Side-chain replacements in an antibody Fv designed against an Rv0428c-like SH3 domain protein

The target was the histone acetyltransferase Rv0428c-like SH3 domain-containing protein from Actinomycetes.

Target sequence, possibly a single domain (residues cited without a prefix): MGNAGWATWPVGSRVVVRYRIPGGVTDALGVVLRVDASGVEIATKRGPVAVPGELITHAKLVPPAPVRRPRHPDPTEPGGPA

Starting Fv (heavy and light chains prefixed H: and L:, each numbered sequentially): VH: QVQLQESGPGLVKPSETLSLTCTVSGFSISKYMWHWVRQAPGKGLEWLGVIYGFGPTLYNTPFTSRLTISVDTSKNQFSLKLSSVTAADTAVYYCARSQFGALDHWGQGTLVTVSS VL: EIVLTQSPDFQSVTPKEKVTITCRASQSVFKTLHWYQQKPDQSPKLLIKHASTLESGIPSRFSGSGSGTDFTLTINSLEAEDAATYYCQQYLGGLLTFGQGTKLEIK

In silico complex, binder last:
Amino acid sequence: MGNAGWATWPVGSRVVVRYRIPGGVTDALGVVLRVDASGVEIATKRGPVAVPGELITHAKLVPPAPVRRPRHPDPTEPGGPA
Amino acid sequence: QVQLQESGPGLVKPSETLSLTCTVSGFSISKYMWHWVRQAPGKGLEWLGVIYGFGPTLYNTPFTSRLTISVDTSKNQFSLKLSSVTAADTAVYYCARSQFGALDHWGQGTLVTVSS
Amino acid sequence: EIVLTQSPDFQSVTPKEKVTITCRASQSVFKTLHWYQQKPDQSPKLLIKHASTLESGIPSRFSGSGSGTDFTLTINSLEAEDAATYYCQQYLGGLLTFGQGTKLEIK
Repeated sequence: MGNAGWATWPVGSRVVVRYRIPGGVTDALGVVLRVDASGVEIATKRGPVAVPGELITHAKLVPPAPVRRPRHPDPTEPGGPA
Repeated sequence: QVQLQESGPGLVKPSETLSLTCTVSGFSISKYMWHWVRQAPGKGLEWLGVIYGFGPTLYNTPFTSRLTISVDTSKNQFSLKLSSVTAADTAVYYCARSQFGALDHWGQGTLVTVSS
Repeated sequence: EIVLTQSPDFQSVTPKEKVTITCRASQSVFKTLHWYQQKPDQSPKLLIKHASTLESGIPSRFSGSGSGTDFTLTINSLEAEDAATYYCQQYLGGLLTFGQGTKLEIK
């Protein structure tokens, strides 16, 4: 009931999903890669994760990540590691 | 029909880099999570890592310093490079697709032997 | 790291018998446990996903059960073509691990 809204998220949505893991809960923050009634796959900063729907305890859409203003006008120039 | 096919040299010298490519047909590679798994002769399955599209990767802990997984979306391929190989890296290498944590499609596997 | 331990390592079985293979996780994986069959010289094949969901095209003699740390794969009436090595697998907490495998041979 409360968390069923995530099953309808469009691919590309920026989201945070809190889910059960061994020993507690953790958050997956990132961009929806796939979603259906069985779960959600999210591209996080640390890598892609697969979250089974039955383990989700909290889920919401979040604002886009803050954009760092580049010093150069050409955004294609390689940056350092994030 | 989804098919995954591993390709690359079957013999690699110690200390060199093992390089393999998985060619995917039937799906866009940009839509799923893609894995490398290996199996030493007579041994069990060992997960190496995963990539999604051209985006994030996650590597199994013993391989974090030696493994690179990459994708070429224009060729619908993803690749593995494993540096500084030893005889312990001799194995059949599989590529696989996952959905929600289950590996539902596998390549046929390719044997890579590390030998002088 | 979540370690999956299978039992038995090896079993010689008679056709038509019921066969049970177990997988124990070192920490709860809830229901995020999957089963694979690997026949000699072949790639693994997904049999059961999410502990108990039979993959499309897999014979109904295969079933899975369990949650938490203890899981079972059952073959209700063994066929000769079921001679293979069976693996359990989980992907919770970001790292994917396999059990060590259970080899079934037909007598």

All structures were generated by modelling, and all effects on binding were predicted from those interfaces rather than measured.

Trial 1. The replacements H:Y52I and H:T57N in CDR-H2, together with L:F30G in CDR-L1, left computed binding about level with the starting design. H:Ile52 kept the tyrosine's contacts with target residues Leu33 and Pro48 and also reached Ala43. H:Asn57, like the threonine, only grazed Arg46, Gly47 and Pro48. Removing the L:Phe30 ring gave up packing against Arg20, Ile21 and Leu55, leaving a glycine at the fringe of Glu54 and Leu55. A gain at one site may have offset a loss at another, or each change may have mattered little. The starting design remained the running best.

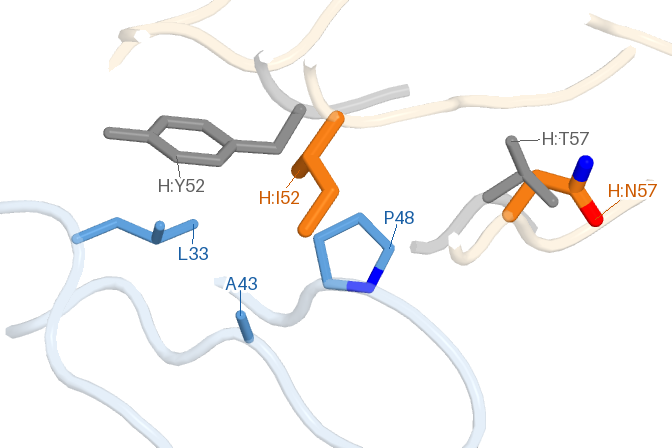
H:Y52I and H:T57N are shown with target Leu33, Ala43 and Pro48, with old side chains in gray, new ones in orange and target residues in blue. Only one of the repeated predictions is pictured each time, with dashes for its possible hydrogen bonds; the discussion ignores those that don't recur across predictions.

Trial 2. Pairing H:P56I with H:L58S in CDR-H2 made no appreciable difference to predicted affinity. H:Ile56 rested on Gly47 as the proline had, and position 58 stayed peripheral to Arg46 and Pro48, with the serine also brushing Gly47. In CDR-H3, H:Gln99 stopped packing against Arg34. The similar contacts at the replaced positions were consistent with the neutral result, and neither replacement was kept.

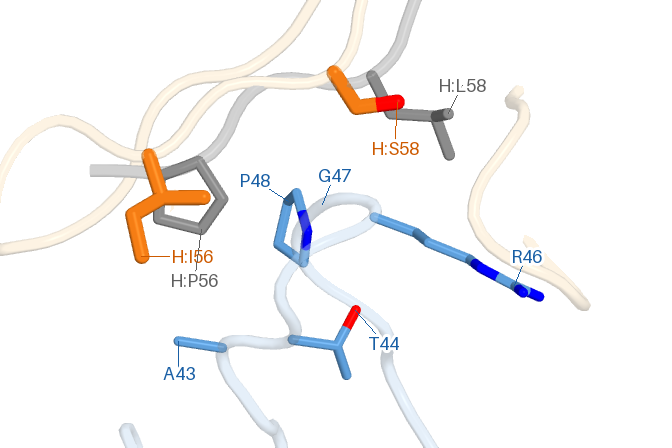
H:P56I and H:L58S are shown beside target Arg46, Gly47 and Pro48.

Trial 3. H:M33S in CDR-H1 with H:T57I in CDR-H2 was expected to reduce affinity. H:Met33 had lain against both Glu41 and Pro48 on the target's strands, whereas the short serine reached only Pro48. H:Ile57 retained just a marginal contact with Arg46. Losing the reach of the long, flexible methionine was a plausible cause, although the two replacements were not separated. Both were discarded.

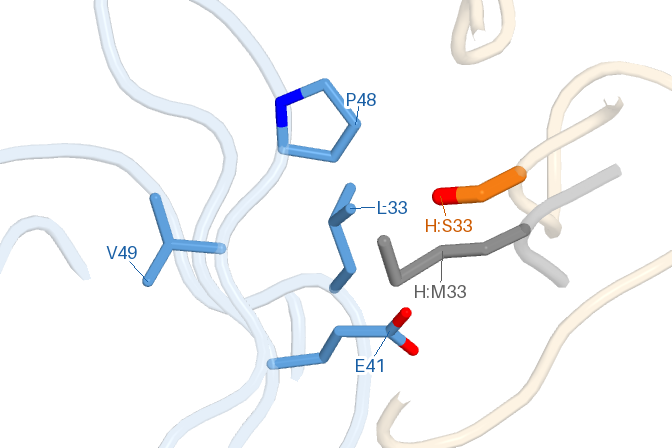
H:M33S is shown with target Leu33, Glu41, Pro48 and Val49.

Trial 4. With H:Y52I and H:P56I combined, the Fv was predicted to bind more tightly. H:Ile52 again added Ala43 to its contacts with Leu33 and Pro48, H:Ile56 stayed on Gly47, and nearby H:Phe54 came to lie against Leu33. A branched aliphatic side chain may fit the nonpolar patch of Leu33, Ala43 and Pro48 better than a flat phenol ring. Each replacement had already appeared in a neutral combination, however, so neither could be credited alone. This variant became the running best.

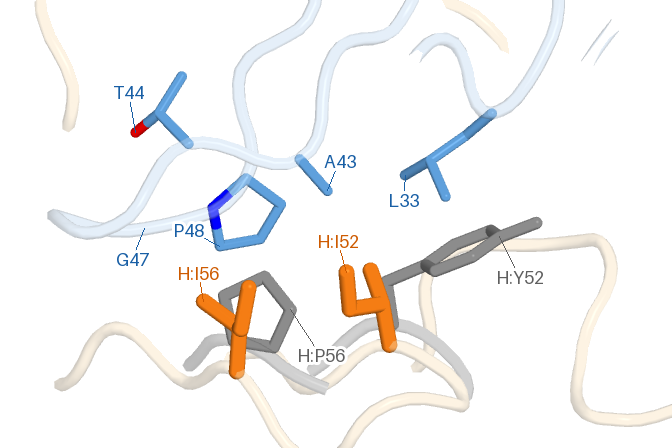
H:Y52I and H:P56I are shown with target Leu33, Ala43, Gly47 and Pro48.

Trial 5. The reversion H:I52Y, together with H:Q99N in CDR-H3, gave a much poorer predicted binder than the running best. The restored tyrosine touched Leu33 and hydrogen-bonded to its backbone, but lacked the isoleucine's contacts with Ala43 and Pro48. H:Phe54 also came away from Leu33. The shorter H:Asn99 preserved the hydrogen bond to Arg34. The new polar bond may have been poor compensation for lost nonpolar packing, though a cost from position 99 could not be excluded. The running best was unchanged.

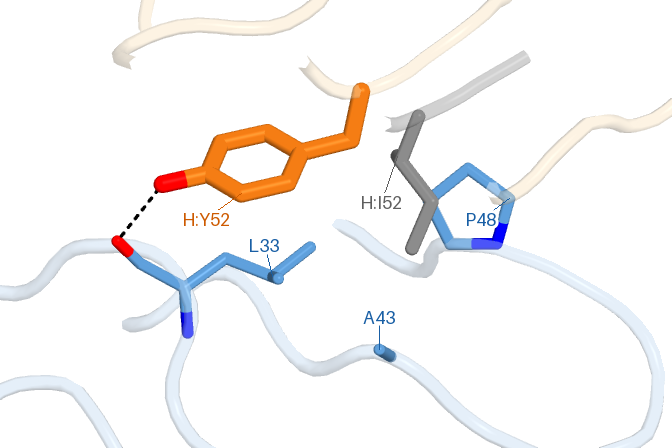
H:I52Y is shown with target Leu33, Ala43 and Pro48.

Trial 6. When H:M33N, H:F100L and L:F30Y were introduced, computed binding went down sharply. The variant could not be placed reliably on the target, so only the former contacts could be interpreted. H:Phe100 in CDR-H3 had covered Arg34, Val35, Asp36, Gly39, Val40 and Glu41, with a backbone hydrogen bond to Glu41. H:Met33 had spanned Glu41 and Pro48, and L:Phe30 had met Arg20, Ile21 and Leu55. Shrinking both side chains that packed against Glu41 may have undermined this part of the interface. None of the replacements was retained.

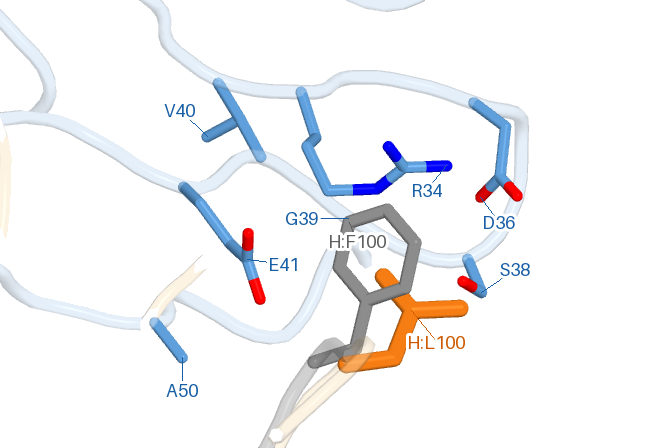
H:F100L is drawn on the earlier design's pose, with target Arg34, Asp36, Gly39, Val40 and Glu41.

Trial 7. The adjacent CDR-H3 replacements H:S98E and H:Q99N were computed to be unfavorable as a pair. H:Ser98 had scarcely reached Glu41, and glutamate brought a second negative charge close to it, which suggested repulsion. H:Asn99 still hydrogen-bonded to Arg34, while Leu33 gained a contact with H:Met33 and lost that with H:Phe54. Because H:Q99N was also present in trial 5, it may have contributed on both occasions. The pair was set aside.

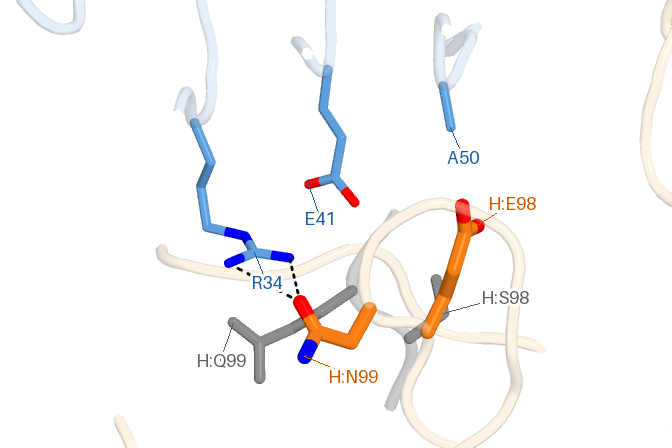
H:S98E and H:Q99N are shown with target Arg34, Glu41 and Ala50.

Trial 8. A variant carrying H:Y32F in CDR-H1 and H:V50A in CDR-H2 was predicted to bind far more weakly. In the running best, H:Tyr32 lay against Arg34 and H:Val50 against Pro48. The replacements removed a hydroxyl from the ring beside the arginine and trimmed the nonpolar surface facing the proline. Either loss could have mattered, but the modelled complex was too uncertain to tell, and neither change was carried forward.

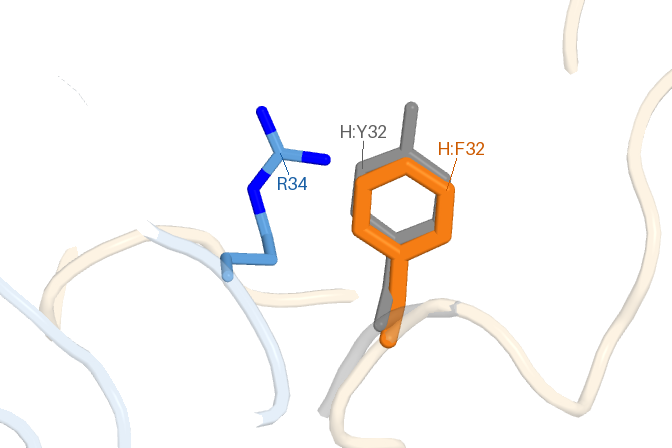
H:Y32F is shown beside target Arg34.

Trial 9. H:Y32E, H:V50Y and H:T57Y together were expected to reduce affinity greatly. Again, no dependable binding geometry emerged. Glutamate at position 32 could in principle pair with Arg34, but it removed the ring that had packed there. The tyrosines added bulk near Arg46, Gly47 and Pro48, where H:Val50 was already in contact with the proline. Lost packing and crowding were both possible explanations, and the variant was dropped.

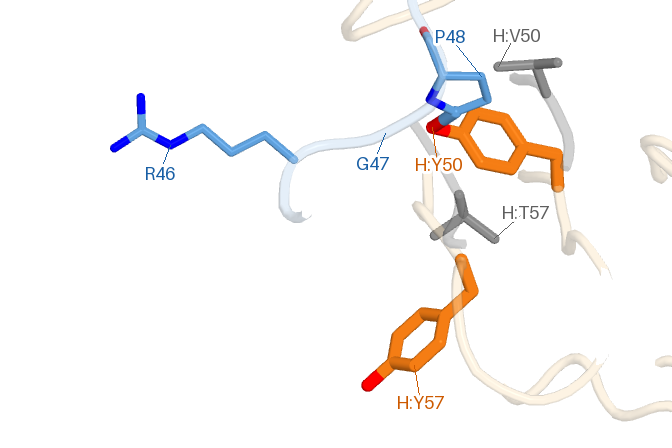
H:V50Y and H:T57Y are shown with target Arg46, Gly47 and Pro48.

Trial 10. Combining H:L58Y with L:T32S in CDR-L1 produced a far poorer predicted binder. H:Leu58 had only skirted Arg46 and Pro48, while L:Thr32 had packed against Pro52. The variant's contacts could not be assigned with confidence. An aromatic ring may have been too large at heavy-chain position 58, or the threonine methyl group may have been needed against Pro52. The running best stood.

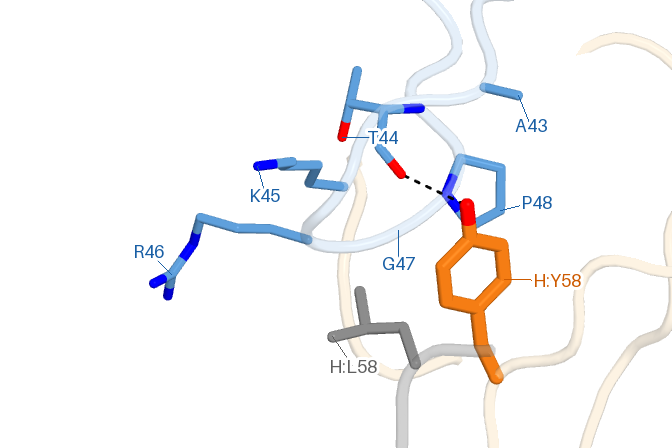
H:L58Y is shown along the target segment from Ala43 to Pro48.

Trial 11. After H:T57M and H:F100I, predicted affinity was essentially unchanged. H:Met57 remained as peripheral as the threonine. H:Ile100 gave up Arg34, Val35 and Asp36 but held Gly39, Val40 and Glu41, including the backbone hydrogen bond, and H:Met33 gained a contact with Val49. This suggested that the ring's full footprint was dispensable when the contacts around Glu41 survived, although the other changes may have compensated. Neither replacement was adopted.

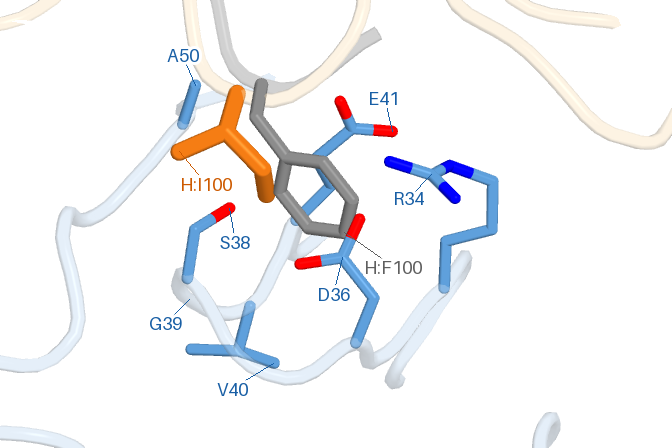
H:F100I is shown with target Arg34, Asp36, Gly39, Val40 and Glu41.

Trial 12. The single CDR-H2 replacement H:F54S was expected to enhance affinity. H:Phe54 had leaned on Leu33, whereas the serine made no persistent contact with the target, so the contacts did not explain the gain. Possibly a small polar residue suited this loop better than a bulky ring once H:Ile52 covered Leu33. H:F54S joined H:Y52I and H:P56I in the running best.

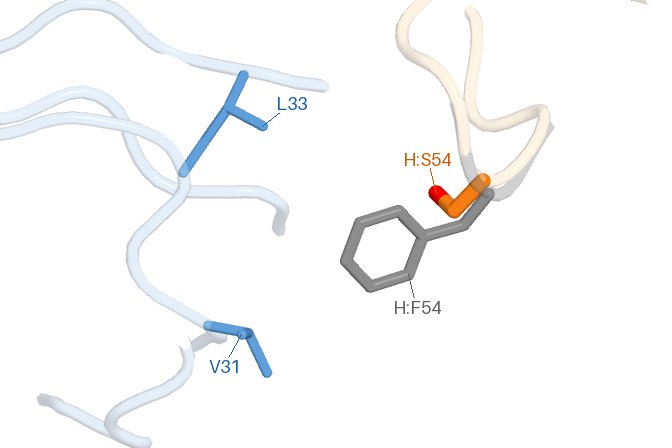
H:F54S is shown with target Val31 and Leu33.

Trial 13. With H:S98N alone, computed binding went down. The contacts would have suggested otherwise: the asparagine hydrogen-bonded to Glu41, which the serine had hardly touched, H:Tyr32 gained a hydrogen bond to Arg34, and L:Lys31 packed against Glu54. Together with trial 7, this hinted that position 98 accommodated larger polar side chains poorly, perhaps because of limited room or the cost of stripping water from them. Serine was retained.

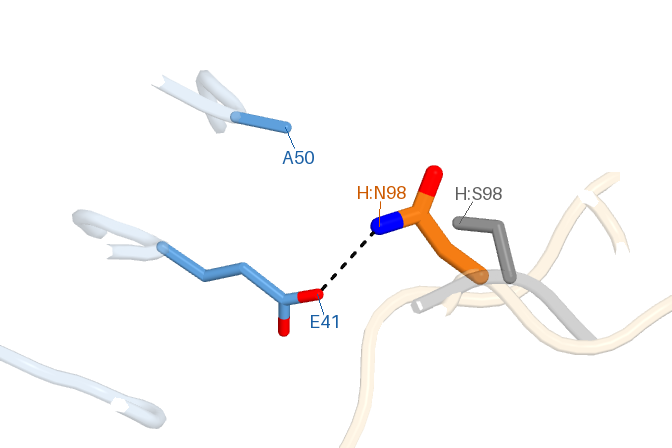
H:S98N is shown with target Glu41 and Ala50.

Trial 14. H:T57N and L:F30G, now accompanied by L:G94E in CDR-L3, yielded a better predicted binder. H:Asn57 stayed marginal, and L:Gly30 again gave up the ring's packing against Arg20, Ile21 and Leu55. Neighboring L:Lys31 gained packing and a backbone hydrogen bond with the helical residue Glu54, L:Leu92 reached Pro52, and L:Tyr91 lost its packing on Ala50. Unlike the glycine it replaced, L:Glu94 lightly touched Arg46 and Val49. Removing the ring may have let CDR-L1 settle against the helix, and the glutamate may have been weakly attracted to Arg46. The first two replacements had been part of neutral trial 1, but in a different background, so L:G94E was not isolated as the cause. All three entered the running best.

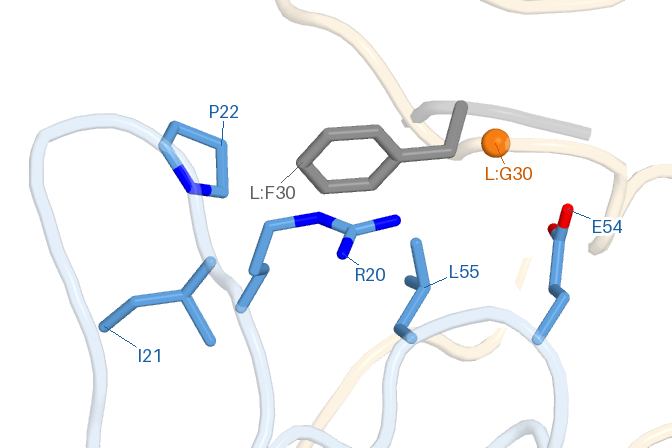
L:F30G is shown with target Arg20, Ile21, Pro22, Glu54 and Leu55.

Trial 15. Replacing two light-chain glycines, by L:G30R and L:G93N, was computed to be strongly unfavorable. L:Arg30 packed against Leu55 but placed its positive charge near Arg20. In CDR-L3, position 93 exchanged faint contacts with Tyr19, Val49 and Ala50 for an equally faint one with Ile21, and L:Leu92 shifted from Pro52 to Pro22. Charge repulsion and the loss of glycine's backbone freedom could each have contributed. Both glycines were kept.

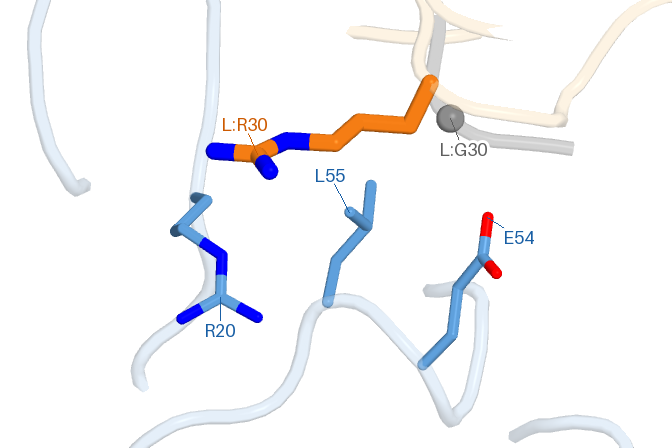
L:G30R is shown with target Arg20, Glu54 and Leu55.

Trial 16. The Fv bearing H:I56P, L:G30Y and L:E94Q was predicted to bind much more weakly. H:Pro56 contacted Lys45 as well as Gly47, and H:Lys31 gained a backbone hydrogen bond to Arg34. On the light chain, L:Tyr30 lay against Glu54 and Leu55, while L:Lys31 lost its packing on Glu54. L:Gln94 kept the slight contacts with Arg46 and Val49 but carried no charge. The tyrosine may have displaced L:Lys31, though the loss of the isoleucine or of the negative charge could also have been responsible. The variant was not taken forward.

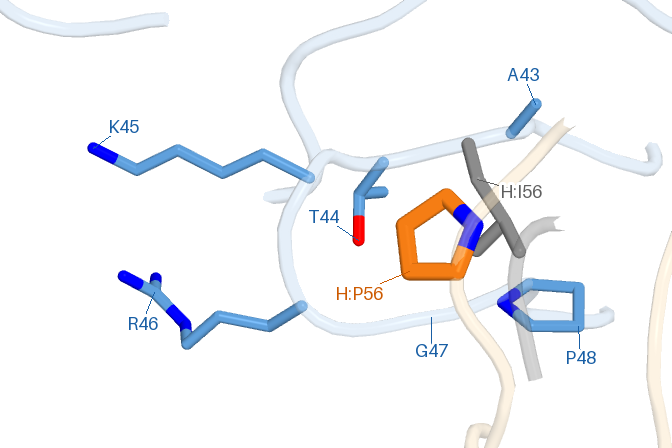
H:I56P is shown with the target segment from Ala43 to Pro48, including Lys45 and Gly47.

Trial 17. H:L58W on its own sent computed binding down steeply. The tryptophan packed against the loop residue Arg46, whereas the leucine had only brushed Arg46 and Pro48. The added contact did not account for the loss. Tyrosine at this position had also accompanied a large predicted drop in trial 10, while serine was tolerated in trial 2, suggesting that this edge of the interface had little room for a large ring. Leucine was retained.

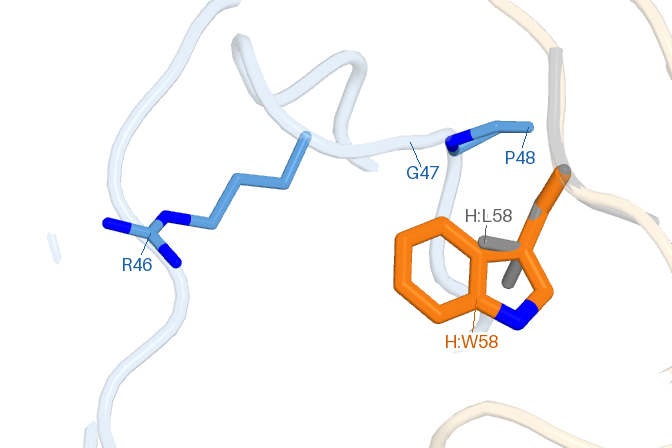
H:L58W is shown with target Arg46, Gly47 and Pro48.

The best design overall was that of trial 14, which carried H:Y52I, H:F54S, H:P56I, H:T57N, L:F30G and L:G94E. It was predicted to bind far more tightly than the starting Fv, and its interface was modelled with confidence.

Final sequence: VH: QVQLQESGPGLVKPSETLSLTCTVSGFSISKYMWHWVRQAPGKGLEWLGVIIGSGINLYNTPFTSRLTISVDTSKNQFSLKLSSVTAADTAVYYCARSQFGALDHWGQGTLVTVSS VL: EIVLTQSPDFQSVTPKEKVTITCRASQSVGKTLHWYQQKPDQSPKLLIKHASTLESGIPSRFSGSGSGTDFTLTINSLEAEDAATYYCQQYLGELLTFGQGTKLEIK

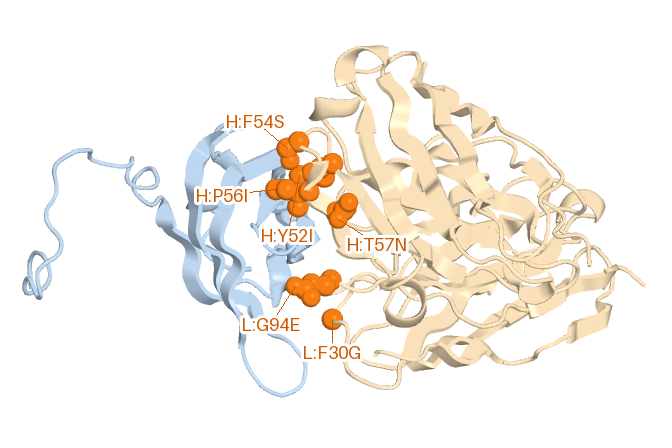
The final complex is shown with the target in pale blue, the Fv in pale orange and the side chains that differ from the start as orange spheres.

On the heavy chain, the predictions favored aliphatic packing against the target's strands: H:Ile52 on Leu33, Ala43 and Pro48, H:Ile56 on Gly47, H:Val50 on Pro48, and the long H:Met33 across Glu41 and Pro48. Arg34 was held by H:Tyr32 and a hydrogen bond from H:Gln99. H:Phe100 supplied a broad hydrophobic contact and a backbone hydrogen bond to Glu41, with isoleucine tolerated in one combination. Serine was preferred at positions 54 and 98, while position 57 accepted threonine, asparagine or methionine.

On the light chain, the favored arrangement placed L:Lys31 against Glu54, L:Thr32 against Pro52, L:Gln27 against Pro22, and the nonpolar L:Leu92 against Tyr19, Pro52 and Leu55, with glycines at positions 30 and 93 and glutamate at 94. Most preferences on both chains were inferred from combined replacements or from contacts alone. The predictions disfavored variants that put like charges beside Glu41 or Arg20, shortened H:Met33 or H:Gln99, altered H:Tyr32 and H:Val50 together, enlarged H:Ser98, or placed a large aromatic ring at heavy-chain position 58, even when new contacts formed.